# Designing a minibinder for a Hymenobacter DUF4348 protein

Target, a DUF4348 domain-containing protein from Hymenobacter: MTGTIRLLLTAFLLLSSSIAYCQGVSEPFILQQLLDLPELQQYFHIDLPGRLPLKLLRNSDESQGLQLEKFGRPVLLLTPAQAKQQAVKDYVNIRKIPAHATADTLTYTLAYPIEGALCRARFVRKKAGWIMYDYSLVEQ

Starting binder, 70 residues: MTLEEELKEKLKSPDFKKKLSEILGFRVRRKVEKDITYLEIFNKKGDEVFSYAINNLSSISIEFILEQVE

Here is the predicted structure of the unmutated complex.
Amino acid sequence: MTGTIRLLLTAFLLLSSSIAYCQGVSEPFILQQLLDLPELQQYFHIDLPGRLPLKLLRNSDESQGLQLEKFGRPVLLLTPAQAKQQAVKDYVNIRKIPAHATADTLTYTLAYPIEGALCRARFVRKKAGWIMYDYSLVEQ
Amino acid sequence: MTLEEELKEKLKSPDFKKKLSEILGFRVRRKVEKDITYLEIFNKKGDEVFSYAINNLSSISIEFILEQVE
């Protein structure tokens, strides 16, 4: 059932990567790398009710064209107002740290507050796009 | 064959690993431990930076990896 959907998502991602390369934008892949952090996976507790789909906080102006996937499900994009209205507590919050950005490096944070997980990750510009080269995770 | 199985098999290939390493700018290694296959990433100093259990990677990330080496 999902094979055709995955092929379509694959084709879309390839097109998006080409467009981002031409325009110098690769944020969707940065976000996907953050969601794939090895130490973070244990905190998602996907066997608990309501933890899937994953929910990512995004302002509406930052959500256009953004397609992310985890655990076989599309990641649900919610504005802070929507998360509050729907009483969603298991959201992921990802922020770029602008003060740490250079021409070839970027820094992002990821918080998963319901489990107290806080990650910081650094990315370097490579031929394939922005590639994570360092991270830390702390439990609060 | 699933994307997970395809990546596991491709990582056995020295040519695939060489191409992937060139694209990422990091050395890559395949490790199997307790029936879990890992993609290990090392910096130029030889320190392990990441160890991804392939069954925990998103299908989007697996597809990206496979397509980059084509």

The target's site spans helical residues (F29, Q32, Q33, D36, P38, Q41), a loop (Q67 to K70), and strands with their connecting turn (V124 to Y135). All structures and outcomes here are computed predictions, with no binding measured.

Each mutant is made from, and compared with, the incumbent, the best design so far. Residues belong to the binder unless marked as the target's.

## The third strand and nearby helices

Problem: Y52, in the third strand, rests against target P38. What follows from Y to L at position 52?

Solution: A large predicted loss, with no reliable placement on the target. Leucine probably cannot replace the broad ring that covers the proline.

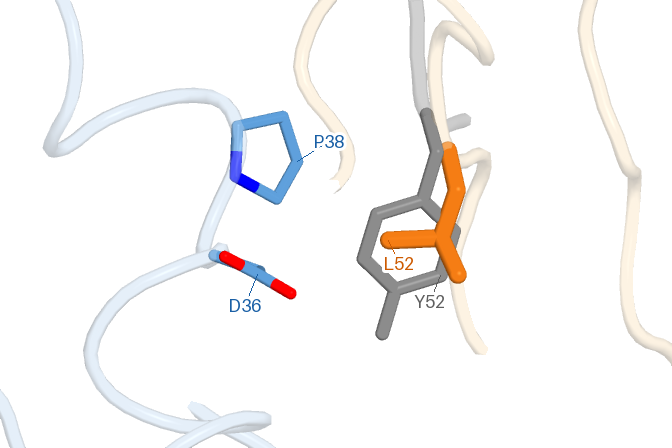
Y to L at position 52, with the old side chain gray, the new one orange, and target D36 and P38 blue. In every panel, a dashed line is a polar contact in that particular model; the description keeps to bonds found in a majority of the models.

Problem: L24, in the second helix, touches target I131, while F64, in the third, meets target F29 and A128. How do L to D at position 24 and F to Y at position 64 fare?

Solution: The predicted loss is large, and the pose uncertain. Burying a charge or a hydroxyl may be costly, though neither substitution is isolated.

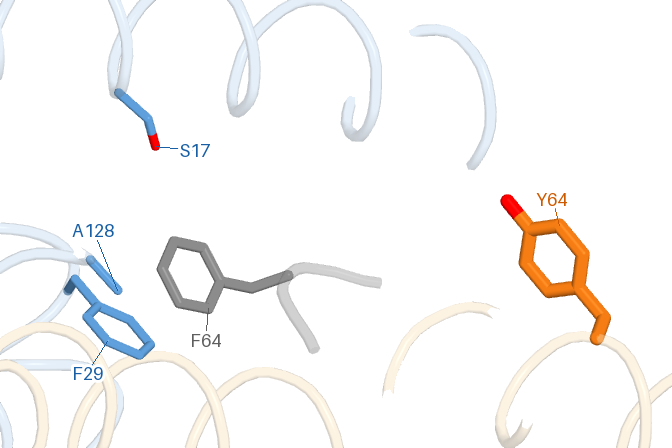
F to Y at position 64, overlaid on the incumbent's pose near target S17, F29 and A128.

Problem: F50, in the third strand, lies against target M132, Y133 and Y135. What does F to I at position 50 do?

Solution: It brings a large predicted gain and becomes the incumbent. I50 touches target P38 and Y135, I23 reaches target A128, and F26 adds target V124 and K126. The smaller, strand-favoring isoleucine may let the binder settle closer.

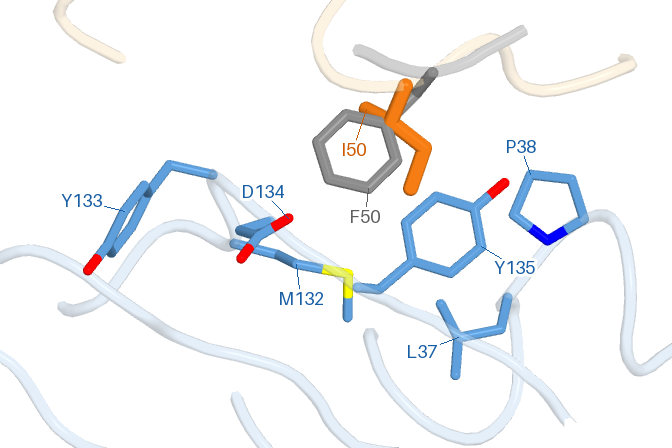
F to I at position 50, with target P38, M132, Y133 and Y135.

## The contact loops and their flanks

Problem: Loop residue L57 leans on target D36, which also accepts a hydrogen bond from S61 in the third helix. What comes of L to R at position 57 with S to Q at position 61?

Solution: A large predicted loss results, without a convincing complex. Either longer side chain could disturb the fit around the aspartate.

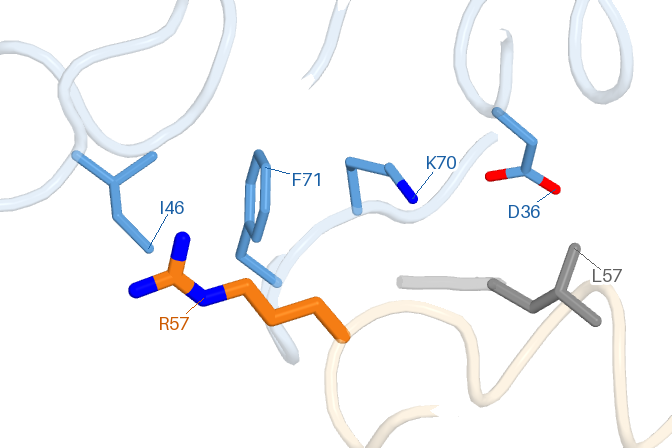
L to R at position 57, overlaid on the incumbent's pose near target D36 and K70.

Problem: Loop residue F26 nestles among target V124, K126, I131 and Y133. In another loop, N56 touches target Q41 and makes a backbone hydrogen bond to target K70. What about F to N at position 26 with N to K at position 56?

Solution: The pair gives a large predicted loss and no dependable pose. Removing the ring from a largely nonpolar patch is a plausible cause, although K56 may contribute.

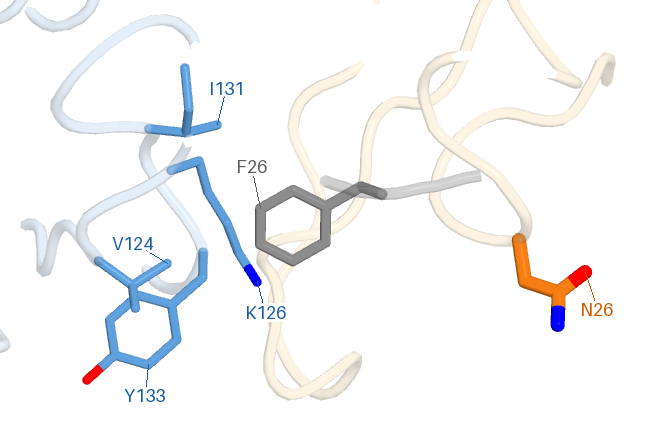
F to N at position 26, overlaid on the incumbent's pose among target V124, K126, I131 and Y133.

Problem: Loop residue G25 only grazes target K126. How does G to Y at position 25 fare?

Solution: The predicted loss is large, and the binder's placement unresolved. So faint a contact explains little; the loop may need glycine's unusual backbone angles.

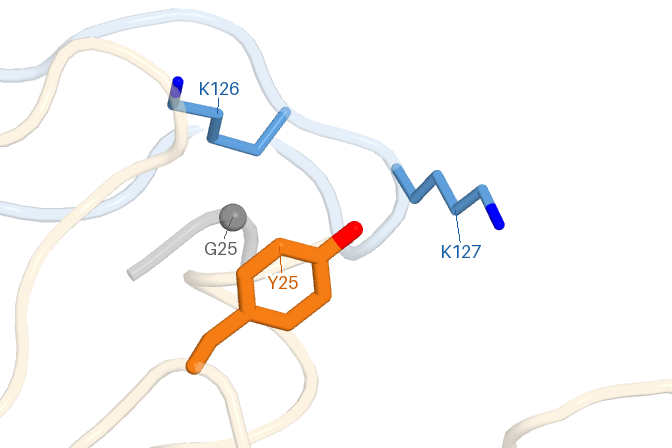
G to Y at position 25, overlaid on the incumbent's pose near target K126 and K127.

Problem: L24 now just brushes target K126 and I131, while F26 contacts both, plus target V124 and Y133. What follows from L to V at position 24 and F to L at position 26?

Solution: A large predicted loss, with no trustworthy pose. Both replacements are nonpolar, which suggests that size or shape matters at one or both positions.

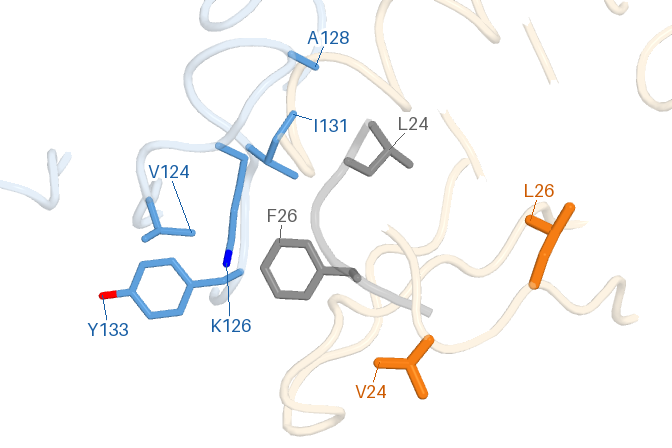
L to V at position 24 and F to L at position 26, overlaid on the incumbent's pose near target V124, K126, I131 and Y133.

Problem: L57 sits against target D36. What does L to S at position 57 do alone?

Solution: It causes a large predicted loss and leaves the complex uncertain. Leucine's bulk may support the loop and shelter the hydrogen bonds to the aspartate.

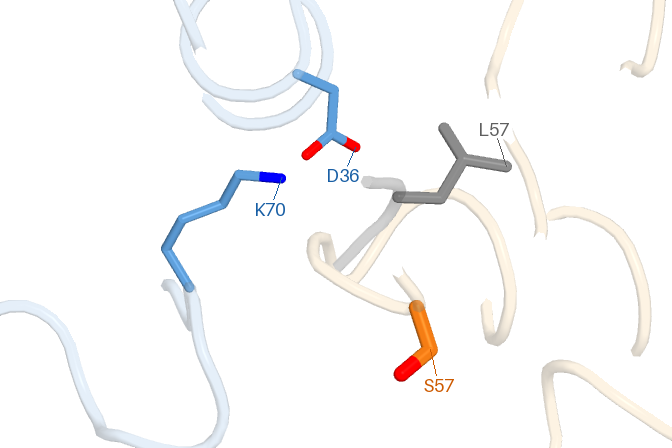
L to S at position 57, overlaid on the incumbent's pose near target D36 and K70.

## The sheet, helices and interface rim

Problem: S51, in the third strand, lightly contacts target P38. What comes of S to P at position 51?

Solution: A predicted loss. P51 presses against target P38, but V49 loses target Y133. Proline lacks a backbone NH and probably distorts the strand.

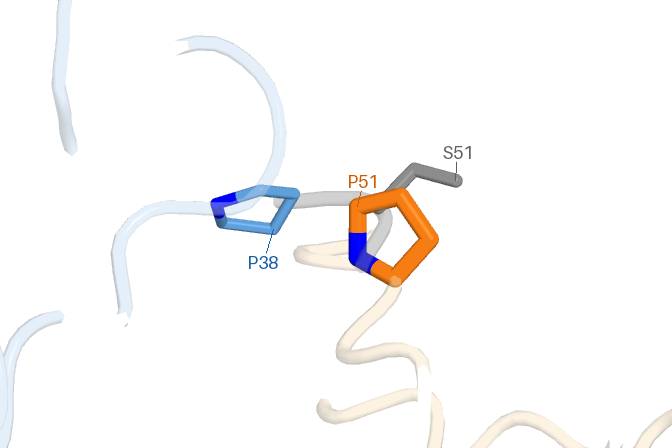
S to P at position 51, beside target P38.

Problem: In the third helix, S59 hydrogen-bonds to target E69 through backbone and side chain, and F64 touches target F29 and A128. How do S to G at position 59 and F to A at position 64 fare?

Solution: Together they produce a large predicted loss. The binder shifts, and neither new residue holds a steady contact. Either truncation may unseat the helix.

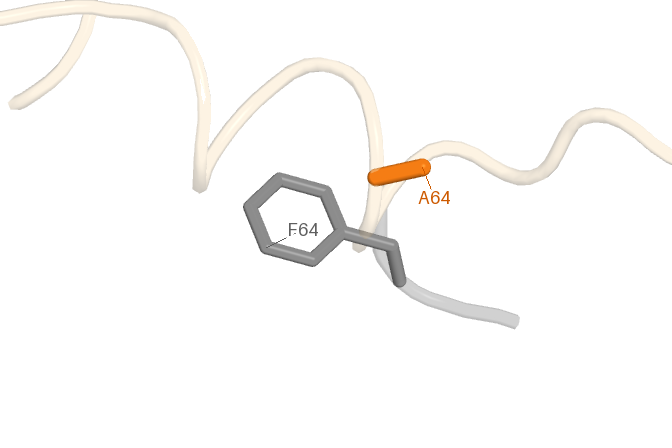
F to A at position 64, with the incumbent overlaid on the mutant's pose.

Problem: I23, in the second helix, touches target A128 and shares a backbone hydrogen bond with it. V49, in the third strand, meets target Y133. What about I to A at position 23 with V to R at position 49?

Solution: A predicted gain makes this mutant the incumbent. A23 keeps the backbone bond, and R49 has no steady partner. N43 now bonds to the backbone of target M132 and touches target Y133, while K44 meets target D134. The benefit may be indirect, and neither substitution alone can be credited.

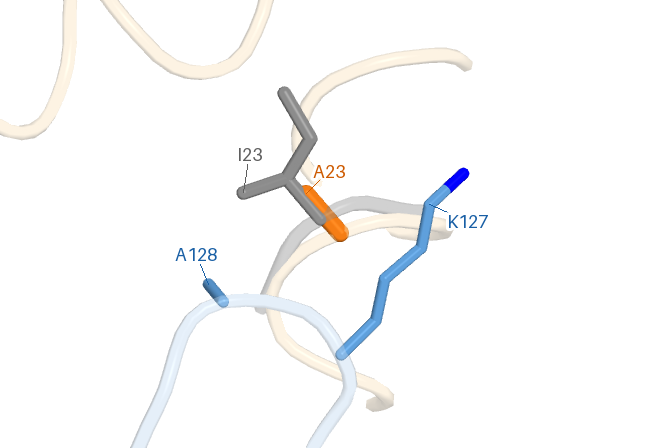
I to A at position 23, near target K127 and A128.

Problem: Loop residue N43 contacts target M132 and Y133, while K45 has no lasting target contact. What follows from N to D at position 43 and K to D at position 45?

Solution: The result is a predicted gain, and both substitutions are carried forward. Neither aspartate holds onto the target, and K44 loses its salt bridge to target D134, but I50 gains target Y133. Better central packing may outweigh the lost polar contacts.

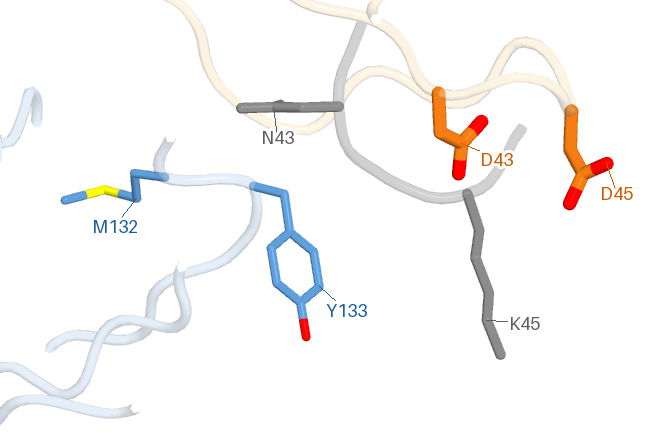
N to D at position 43 and K to D at position 45, with target M132 and Y133.

Problem: Loop residue E48 has no steady target partner, while Y52 now covers target D36 and P38. How do E to L at position 48 and Y to T at position 52 fare?

Solution: They bring a large predicted loss. L48 finds no partner, T52 keeps only target P38, and I50 loses that proline. The missing ring is a likely cause, as with leucine at position 52.

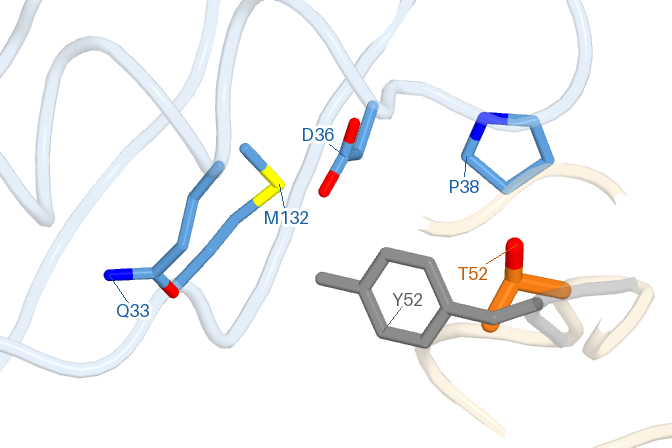
Y to T at position 52, near target Q33, D36, P38 and M132.

Problem: I41, in the second strand, makes no lasting target contact, and Y52 covers target D36 and P38. What comes of I to R at position 41 with Y to T at position 52?

Solution: A predicted loss. R41 hydrogen-bonds to the backbone of target M132, but T52 keeps only target P38, and F26 loses target V124 and K126. The new bond may partly offset the absent ring.

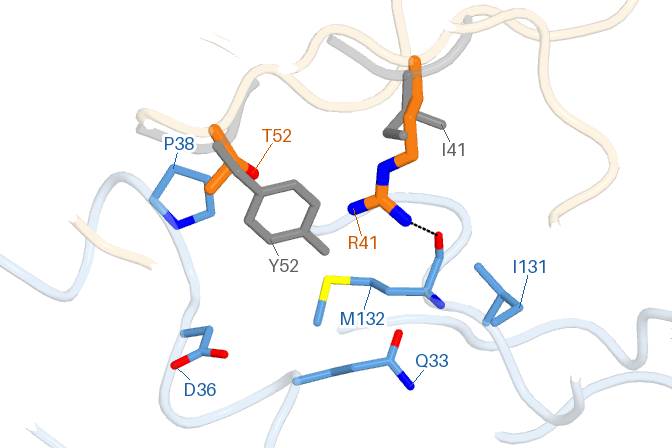
I to R at position 41 and Y to T at position 52, with target D36, P38 and M132.

## Contacts with the target's strands and helix

Problem: F26 lies among target V124, K126, I131 and Y133, and L57 against target D36. What about F to M at position 26 with L to N at position 57?

Solution: The mutant shows a large predicted loss and cannot be placed reliably. Flexible methionine may substitute poorly for a ring, or polar asparagine for leucine.

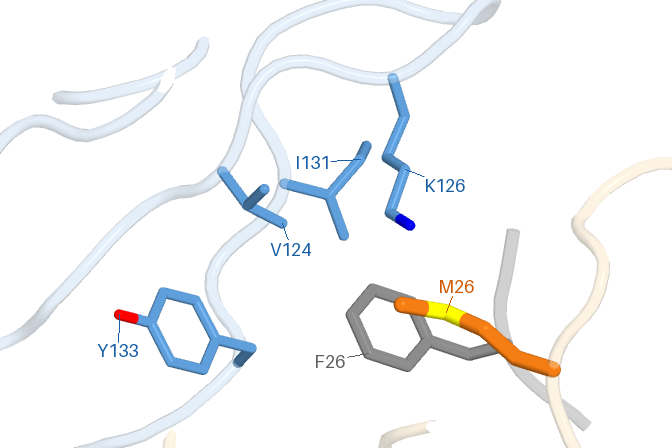
F to M at position 26, overlaid on the incumbent's pose among target V124, K126, I131 and Y133.

Problem: A23 shares a backbone hydrogen bond with target A128, and R49 by now touches target Y133. What follows from A to E at position 23 and R to Q at position 49?

Solution: The prediction is essentially unchanged, so the incumbent stays. E23 keeps the backbone bond and adds a salt bridge to target K127, while Q49 loses target Y133. These effects may cancel, or both be small.

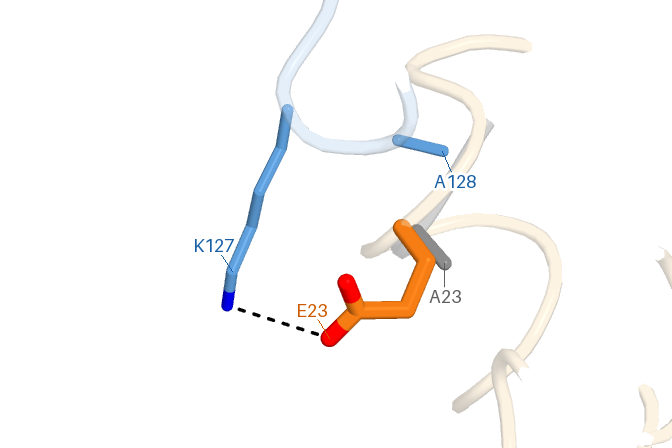
A to E at position 23, near target K127 and A128.

## The whole interface

The best design carries I50, A23, R49, D43 and D45, with a large predicted gain over the start and a confidently modelled interface.

Its sequence: MTLEEELKEKLKSPDFKKKLSEALGFRVRRKVEKDITYLEIFDKDGDERISYAINNLSSISIEFILEQVE

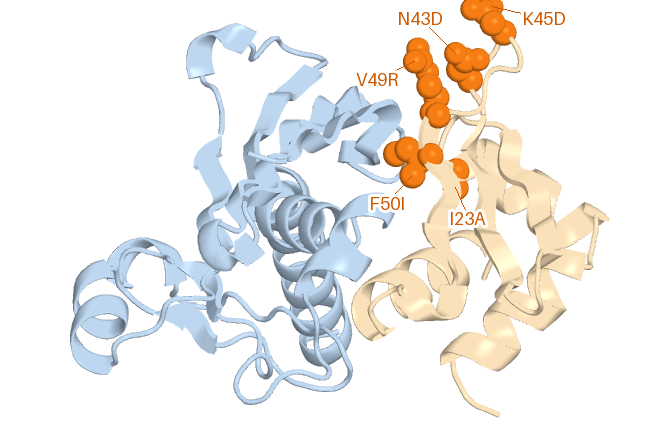
The final complex, with the target pale blue, the binder pale orange, and side chains that differ from the start as orange spheres.

The predictions favor aromatic rings at position 26, against the target's strands, and position 52, over target D36 and P38. They prefer isoleucine to phenylalanine at 50, and favor keeping glycine at 25 and leucine at 57. Nonpolar L24 and F64 also appear useful, though they are changed only in paired substitutions.

In the modelled complex, the small polar side chains of S58, S59 and S61 supply hydrogen bonds to target Q32, D36 and E69, flanked by contacts from N56 and I60. Positions 23, 43, 45 and 49 tolerate charge.

The predictions argue against proline at 51, polar replacements at 57, and giving up a well-seated ring, even when a new hydrogen bond forms elsewhere.